CheD is a bacterial protein annotated as a probable chemoreceptor glutamine deamidase. The site in question is built mostly from loops, which offer both hydrophobic side chains and exposed backbone for hydrogen bonding.

The target sequence: MLKRIVVGISDMKISARASEVLVTHSLGSCLGLAAWDAGARVGGLIHCLLPKATGPDVKNPNMYVNVGVPAMIRKMLSKGCTKEGLVFRAAGCARMLGIQNQFDTGSQNLAMLEALFAKNGVKLAAKDVGGSIPRTMYLCMDTGQVTITSQGKEWLL

The starting design, a helical minibinder of 63 residues: MTKEEILREAKELARELKKIFKQSGLSEREKRIIREAAMHNLAGYYGNDKELIERMKRLFEEV

In silico complex, binder last:
């Protein structure tokens, strides 16, 4: 029986337990990023709200793509992951209809992630981003499989 | 989620944003960006419920 570990808004979790499933809900404009290293059997899931922190004294680093994503990766490396072994999958970064979207935060979250990854020579294995759908993202720790659910549908990423 | 659960999530997020706004020296533009993003992240819960949308807007505007 799998134990669900919820990763909330502006939160990050790392697991090394095959009996766990990391899940994050309500990916509207937020970025969800799953990281999995099959050799180390370590996975991470982060739910970032905003693309970029503005100063050095960041009270909630996981809120920001440019701070929280590098911090999660560094922590996973300290737990035995390698740059060559880590596989990354992204979801979210949508523009939800029916509400104001003056700042286009979803697109900015994705752009920040892609810029960070390009600068560091890291590739996303898959992404399910944009559009105007809400997403829930699961990382299954026994396989490293990533599943997206939305509006009663479910699919592999 | 029920409307009550959605509002509880929104209040919790608003509380976190109040801490950030108080402690970080954010510009007014940055605060507007964060308030808008908070609405987008909860949009999957509230759909087209106009009353709930307005209540959440007021909640985040008070941050």

The binder's second helix makes most of the initial contacts, meeting the target's Ser26 to Cys30 loop, Leu49 and Leu50, and the stretch from Met96 to Thr105. Its first helix reaches target Lys59 and Met63. Every structure and outcome here is computed rather than measured, with each effect judged by comparing predicted interfaces. Each trial starts from the best design so far, the baseline.

The first trial changes Glu36 to Gln in helix 2, and the prediction is essentially unchanged, so the baseline stays. Glutamate lies along target residues Gln100 to Phe103 and hydrogen bonds to their backbone, while glutamine keeps only the Phe103 contact. New contacts elsewhere, including binder Glu9 with target Ser26, may compensate.

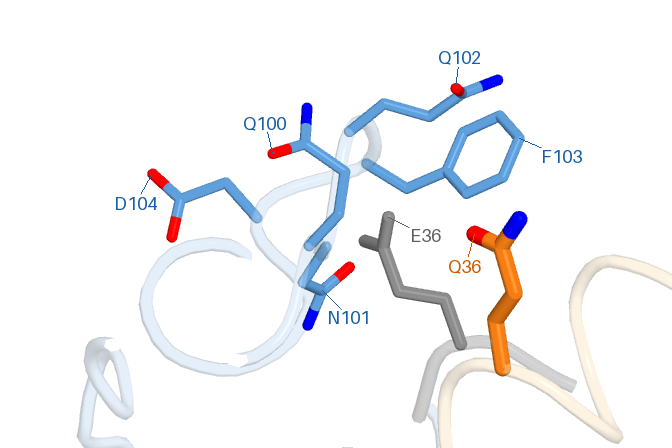
Glu36 to Gln, with the old side chain in gray, the new one in orange and target residues Gln100 to Asp104 in blue. In every panel, a dashed line is a polar contact in that particular model; some don't hold up in repeat predictions, and the text doesn't count them.

His40 to Gln, a turn further along, is computed to be favorable and is carried forward. Glutamine preserves histidine's hydrogen bonds to the backbone of target Met96 and Gln100 but leaves Ser29. Its flexibility may help the neighboring binder Asn41 settle differently, as that residue trades bonds to target Ser29 for one to His47.

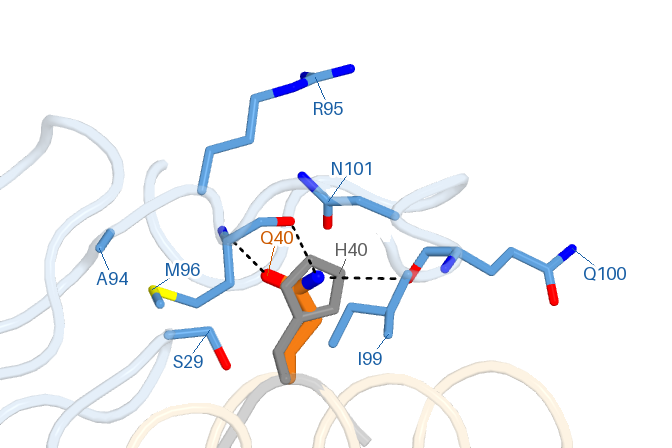
His40 to Gln beside target Ser29, Met96, Gln100 and Asn101.

Leu13 to Phe in helix 1 and Leu42 to Phe in helix 2 together come out ahead in the prediction and join the baseline. Both leucines touch target Ile9. The rings keep that contact, with Phe13 adding target Leu49 and Met63 and Phe42 adding Ser26. Fuller packing is a plausible reason, though neither mutation can be credited alone.

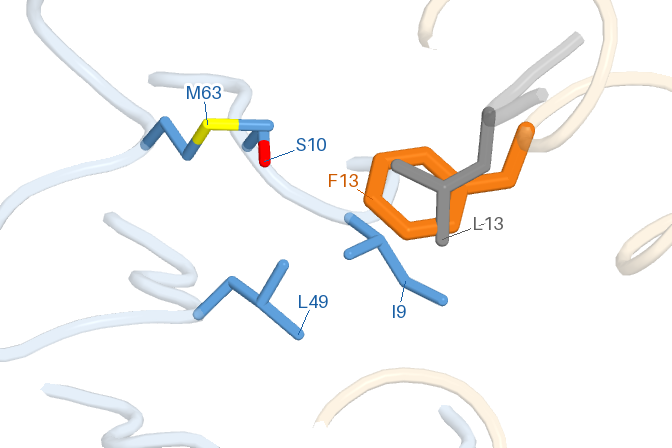
Leu13 to Phe among target Ile9, Leu49 and Met63.

Combining Gln23 to Glu and Ser24 to Glu in helix 1 with Glu30 to Gln in helix 2 is expected to reduce affinity. Glu24 gains hydrogen bonds to target Tyr64 and the backbone of Lys59 and Asn60, but position 30 loses its bond to target Thr54, and Glu9 its bond to target Ser26. The new bonds apparently do not repay those losses.

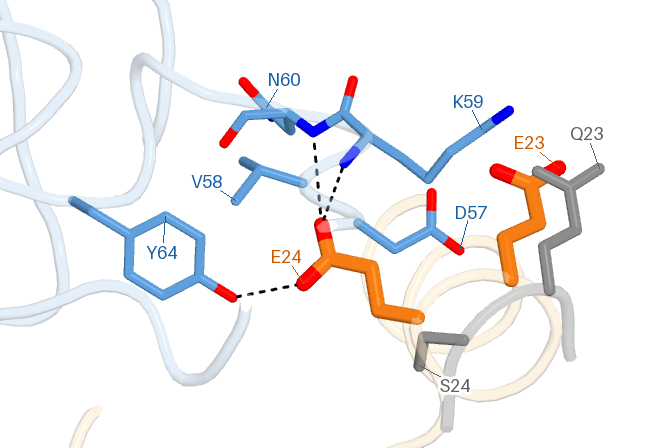
Ser24 to Glu and Gln23 to Glu near target Val58, Lys59, Asn60 and Tyr64.

Ser24 to Glu, now with Tyr45 to Met in helix 2 and Gly47 to Pro in the following loop, is computed to be neutral and is not kept. The binder shifts, and methionine holds target Pro134 without tyrosine's bond to the Ser26 backbone. Glu24 and Pro47 only graze the target.

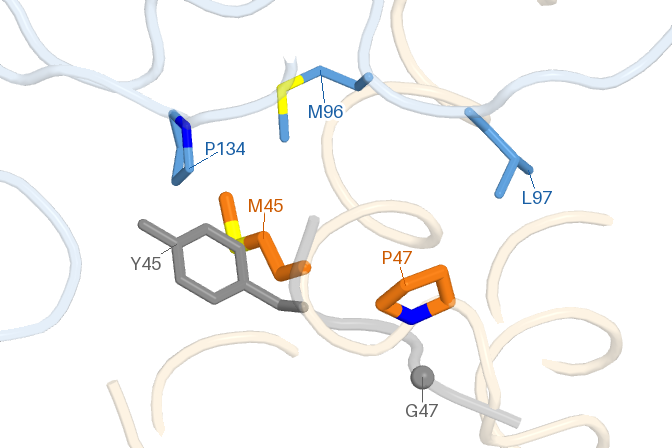
Tyr45 to Met and Gly47 to Pro near target Met96, Leu97 and Pro134, with the old binder overlaid on the new pose.

Glu16 to Ser in helix 1, paired with Ala38 to Ile in helix 2, comes out far behind in the prediction. The variant cannot be placed reliably, so there are no new contacts to read. Ala38 sits at the edge of target Leu49, where a branched side chain may not fit, but Ser16 could also be responsible.

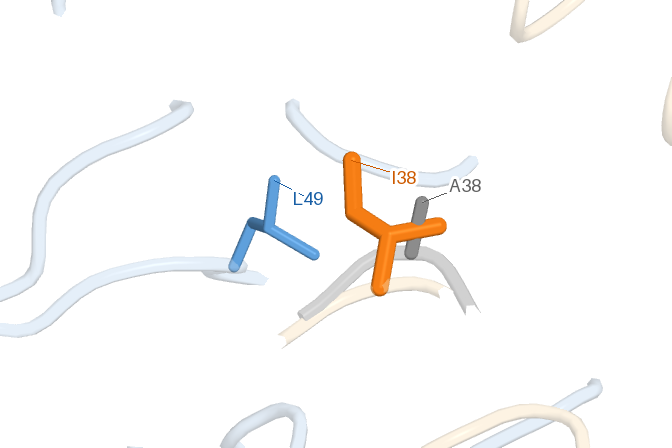
Ala38 to Ile beside target Leu49, with the variant overlaid on the earlier pose.

Leu17 to Ile in helix 1 is computed to be unfavorable. The residue is marginal either way, brushing target Met63 before and Ile9 after. Branching nearer the backbone may nudge the helix, since binder Phe13 loses target Leu49 and binder Glu9 loses target Ser26.

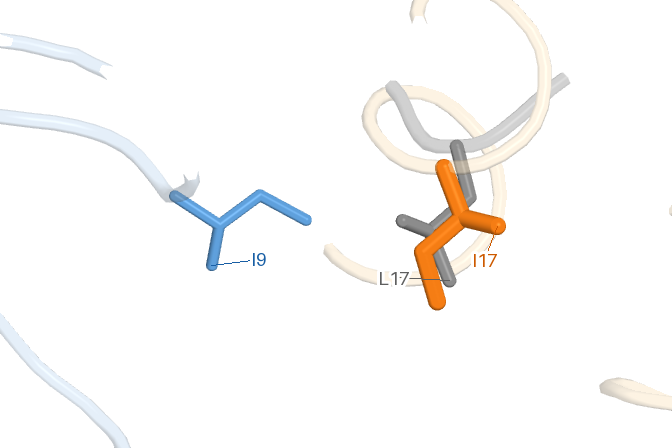
Leu17 to Ile near target Ile9, with the old binder overlaid on the new pose.

The next trial joins Ile6 to Leu and Glu16 to Lys in helix 1 with Glu36 to Gln. It is expected to enhance affinity, and all three are kept. Where Glu16 only skims target Asn60, lysine donates hydrogen bonds to the backbone of Ile9 and Ser10. Leu6 hardly reaches the target and Gln36 makes no lasting contact, so Lys16 is the likeliest contributor, although it is not tested alone.

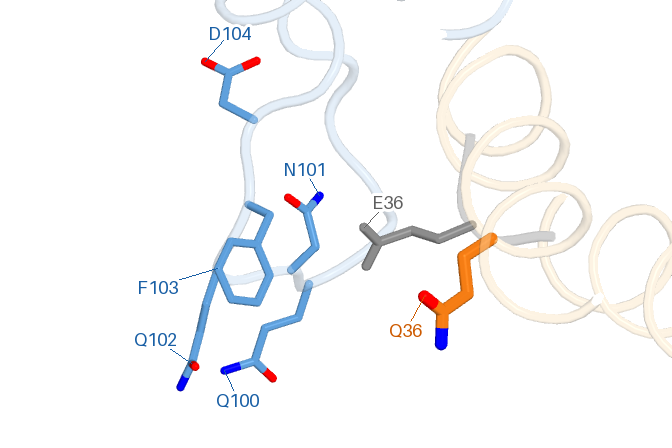
Glu36 to Gln alongside target residues Gln100 to Asp104.

Ile34 to Leu in helix 2 is computed to be strongly unfavorable. Both isomers rest against target Leu50 and Met63, so local contacts do not explain the drop. The effect may be indirect: binder Gln40, by now hydrogen bonded to target Thr105, leaves it for the Met96 backbone.

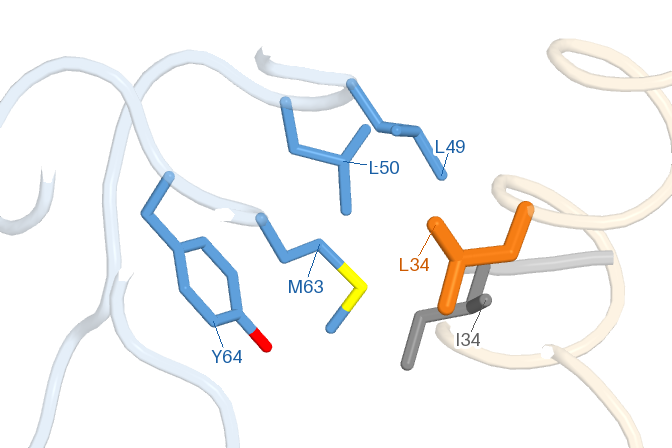
Ile34 to Leu among target Leu49, Leu50, Met63 and Tyr64.

In helix 3, Lys57 to Glu leaves the prediction level and the baseline unchanged. Lysine's contact with target Ile99 disappears and nothing replaces it, suggesting that it contributes little.

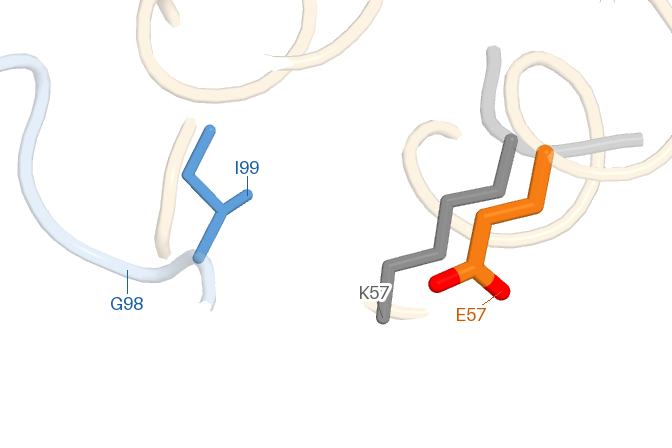
Lys57 to Glu near target Gly98 and Ile99.

Leu6 to Pro and Leu17 to Met in helix 1, with Ala37 to Tyr in helix 2, are expected to reduce affinity sharply. Tyrosine keeps alanine's contacts with target Leu49 and Leu50 and adds Thr105, but binder Ile33 comes off Leu50. The ring may crowd this patch, or proline may disrupt the first helix.

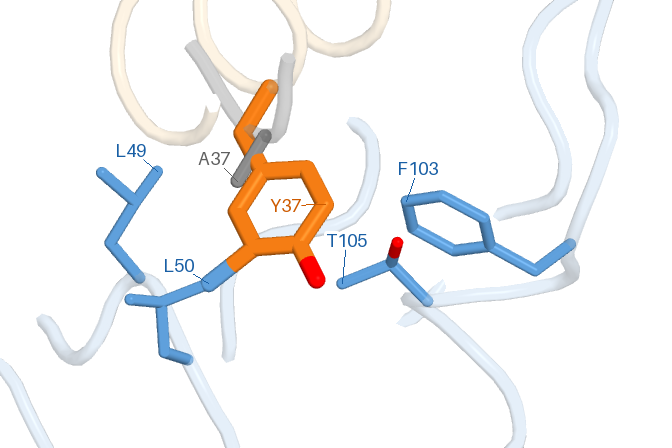
Ala37 to Tyr with target Leu49, Leu50, Phe103 and Thr105.

A variant carrying Ser24 to Val, plus Glu30 to Lys and Gly44 to Arg in helix 2, comes out behind in the prediction. Arginine reaches much further than glycine, to target Pro134 and the Ser132 backbone, and Val24 meets target Met63. However, the binder shifts, position 30 loses its bond to target Thr54, and Lys16 loses its bond to target Ser10, which may outweigh the gains.

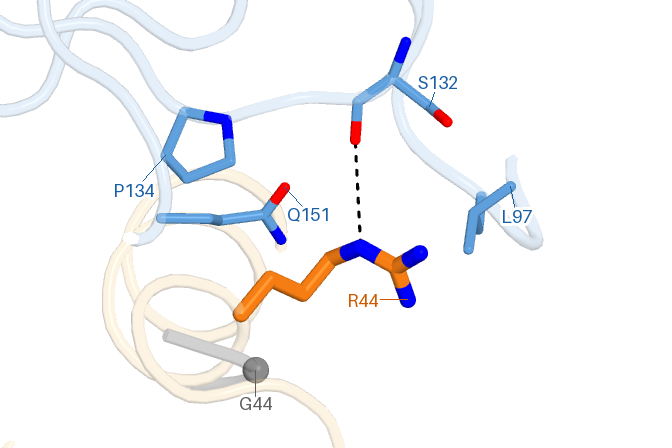
Gly44 to Arg near target Leu97, Ser132, Pro134 and Gln151, with the old binder overlaid on the new pose.

Ala43 to Glu in helix 2 makes no appreciable difference to the prediction and is not adopted. Its contact moves from target Ile99 to Gly98, so this spot seems to tolerate a charge without profiting from it.

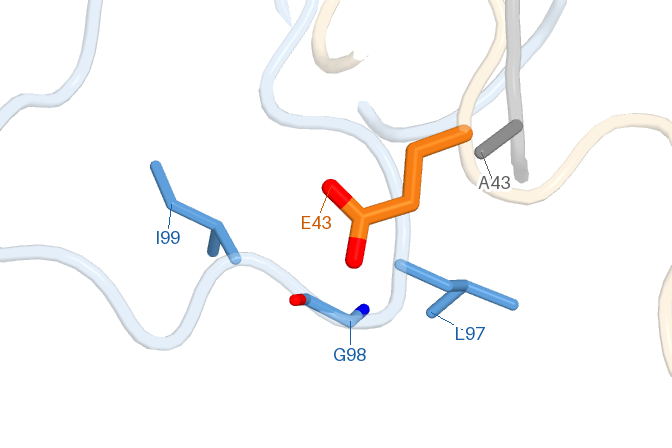
Ala43 to Glu beside target Leu97, Gly98 and Ile99.

Together, Ser24 to Asn, Ala37 to Glu and Tyr45 to Leu are computed to be highly unfavorable. Glu37 bonds to target Thr105 while binder Gln40 lets go of it, and the new carboxylate lies against hydrophobic Leu49 and Leu50 on the target, probably at a cost. Leu45 retains tyrosine's packing but not its bonds to the backbone of target Ser26 and Leu27.

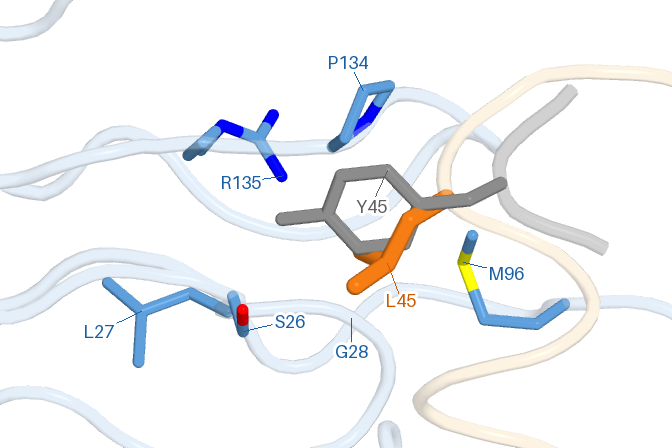
Tyr45 to Leu with target Ser26, Leu27, Met96 and Pro134.

Tyr45 to Met, this time alone, is expected to enhance affinity and enters the baseline. Methionine also gives up those backbone bonds, but it keeps target Ser26 and Pro134 and adds Met96, while binder Met39 gains target Ile99. A flexible hydrophobic chain may fit here better than a ring. Its earlier neutral showing involved two other mutations and a different baseline.

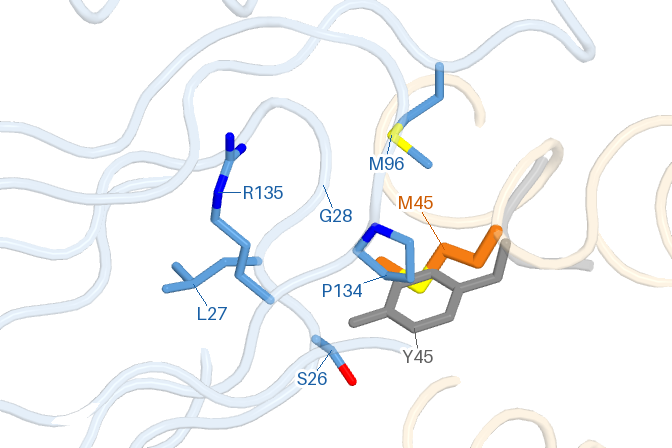
Tyr45 to Met with target Ser26, Leu27, Met96 and Pro134.

With Ile34 to Glu and Gln40 to Lys, the design falls far behind in the prediction. It docks differently: position 34 leaves target Met63 for Ser29 and Leu49, and position 40 leaves target Thr105 for Pro134. Either new charge could be upsetting the original fit.

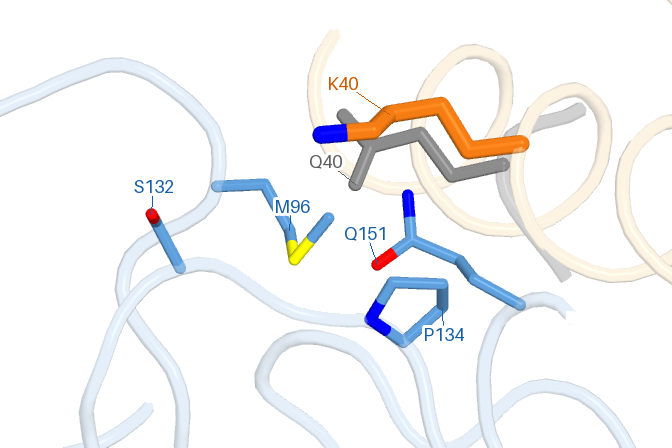
Gln40 to Lys near target Met96, Ser132 and Pro134, with the old binder overlaid on the new pose.

Glu9 to Lys in helix 1 and Asn41 to Phe in helix 2 are expected to reduce affinity greatly. Asparagine hydrogen bonds to the backbone of target Ser26, Gly28, Ser29 and Cys30, which a phenyl ring cannot do. The binder takes another pose, with Phe41 against target Ile9, His25 and His47, and Lys9 out of contact. Losing the asparagine's network is the likelier cause, though it is not isolated.

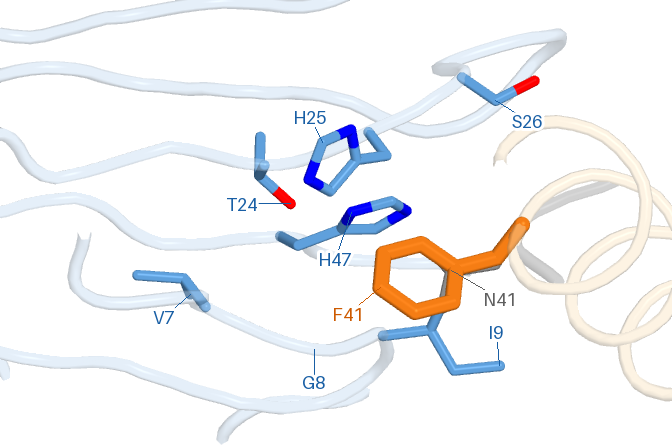
Asn41 to Phe near target Gly8, Ile9, His25 and His47, with the old binder overlaid on the new pose.

Met45 to Arg, with Lys57 to Arg and Leu59 to Ile in helix 3, is computed to be very unfavorable. Arg45 exchanges methionine's packing for a hydrogen bond to target Thr136, and the binder shifts. Neither new helix 3 residue holds a target contact, which points tentatively to the charge at position 45.

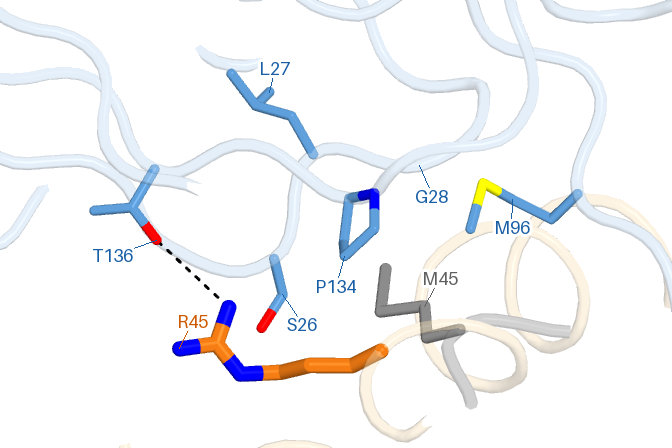
Met45 to Arg among target Ser26, Met96, Pro134 and Thr136.

Ile34 to Tyr comes out behind in the prediction. The ring reaches target Leu50 and hydrogen bonds to Tyr64, but gives up Met63, and binder Met39 loses target Ile99. As with leucine, the position seems sensitive to side-chain shape.

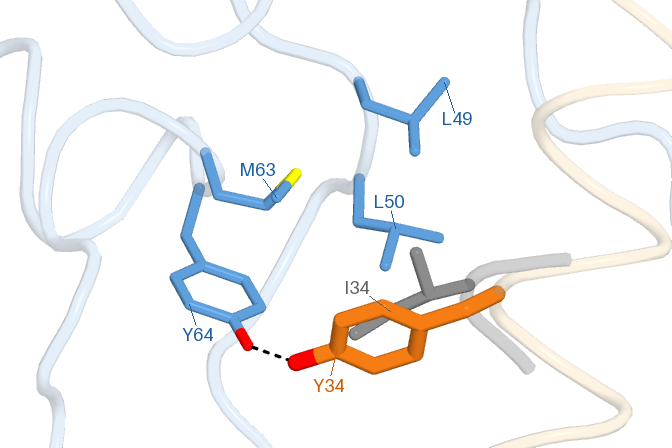
Ile34 to Tyr among target Leu49, Leu50, Met63 and Tyr64.

The best design overall carries Ile6 to Leu, Leu13 to Phe, Glu16 to Lys, Glu36 to Gln, His40 to Gln, Leu42 to Phe and Tyr45 to Met. It comes out far ahead of the start in the prediction, with a confidently modelled interface.

Its sequence: MTKEELLREAKEFARKLKKIFKQSGLSEREKRIIRQAAMQNFAGMYGNDKELIERMKRLFEEV

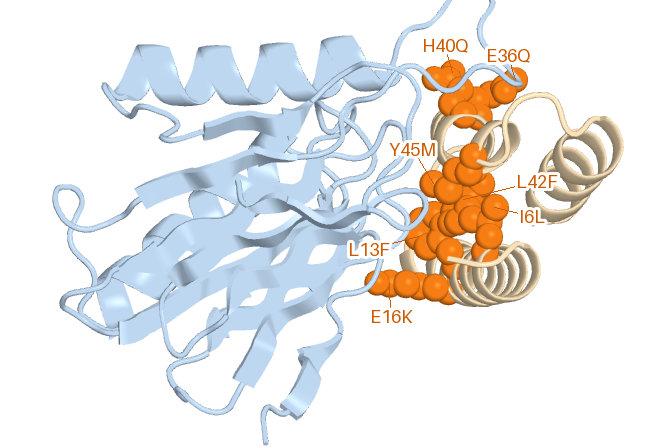
The whole final complex, with the target in pale blue, the binder in pale orange and the mutated side chains as orange spheres.

Against CheD, the predictions favor a second helix with neutral amides at its center: Asn41 bonding to the backbone of the target's Ser26 to Cys30 loop, and Gln40 to target Thr105. Around them they favor well-fitted hydrophobic residues, with Ile34 on target Met63, a small Ala37 against target Leu49 and Leu50, Phe13 and Phe42 around target Ile9, and a flexible Met45 between target Ser26, Met96 and Pro134. At the edges, Lys16 bonds to the backbone of target Ile9 and Ser10, and Glu30 to target Thr54. Binder positions 36, 43 and 57 appear more forgiving.

The predictions argue most directly against replacing Ile34, even with leucine, or putting isoleucine at 17. On the less certain evidence of combined mutations, they also discourage bulk at 37 or 38, positive charge at 40 or 45, and giving up the hydrogen bonds of Glu30 or Asn41.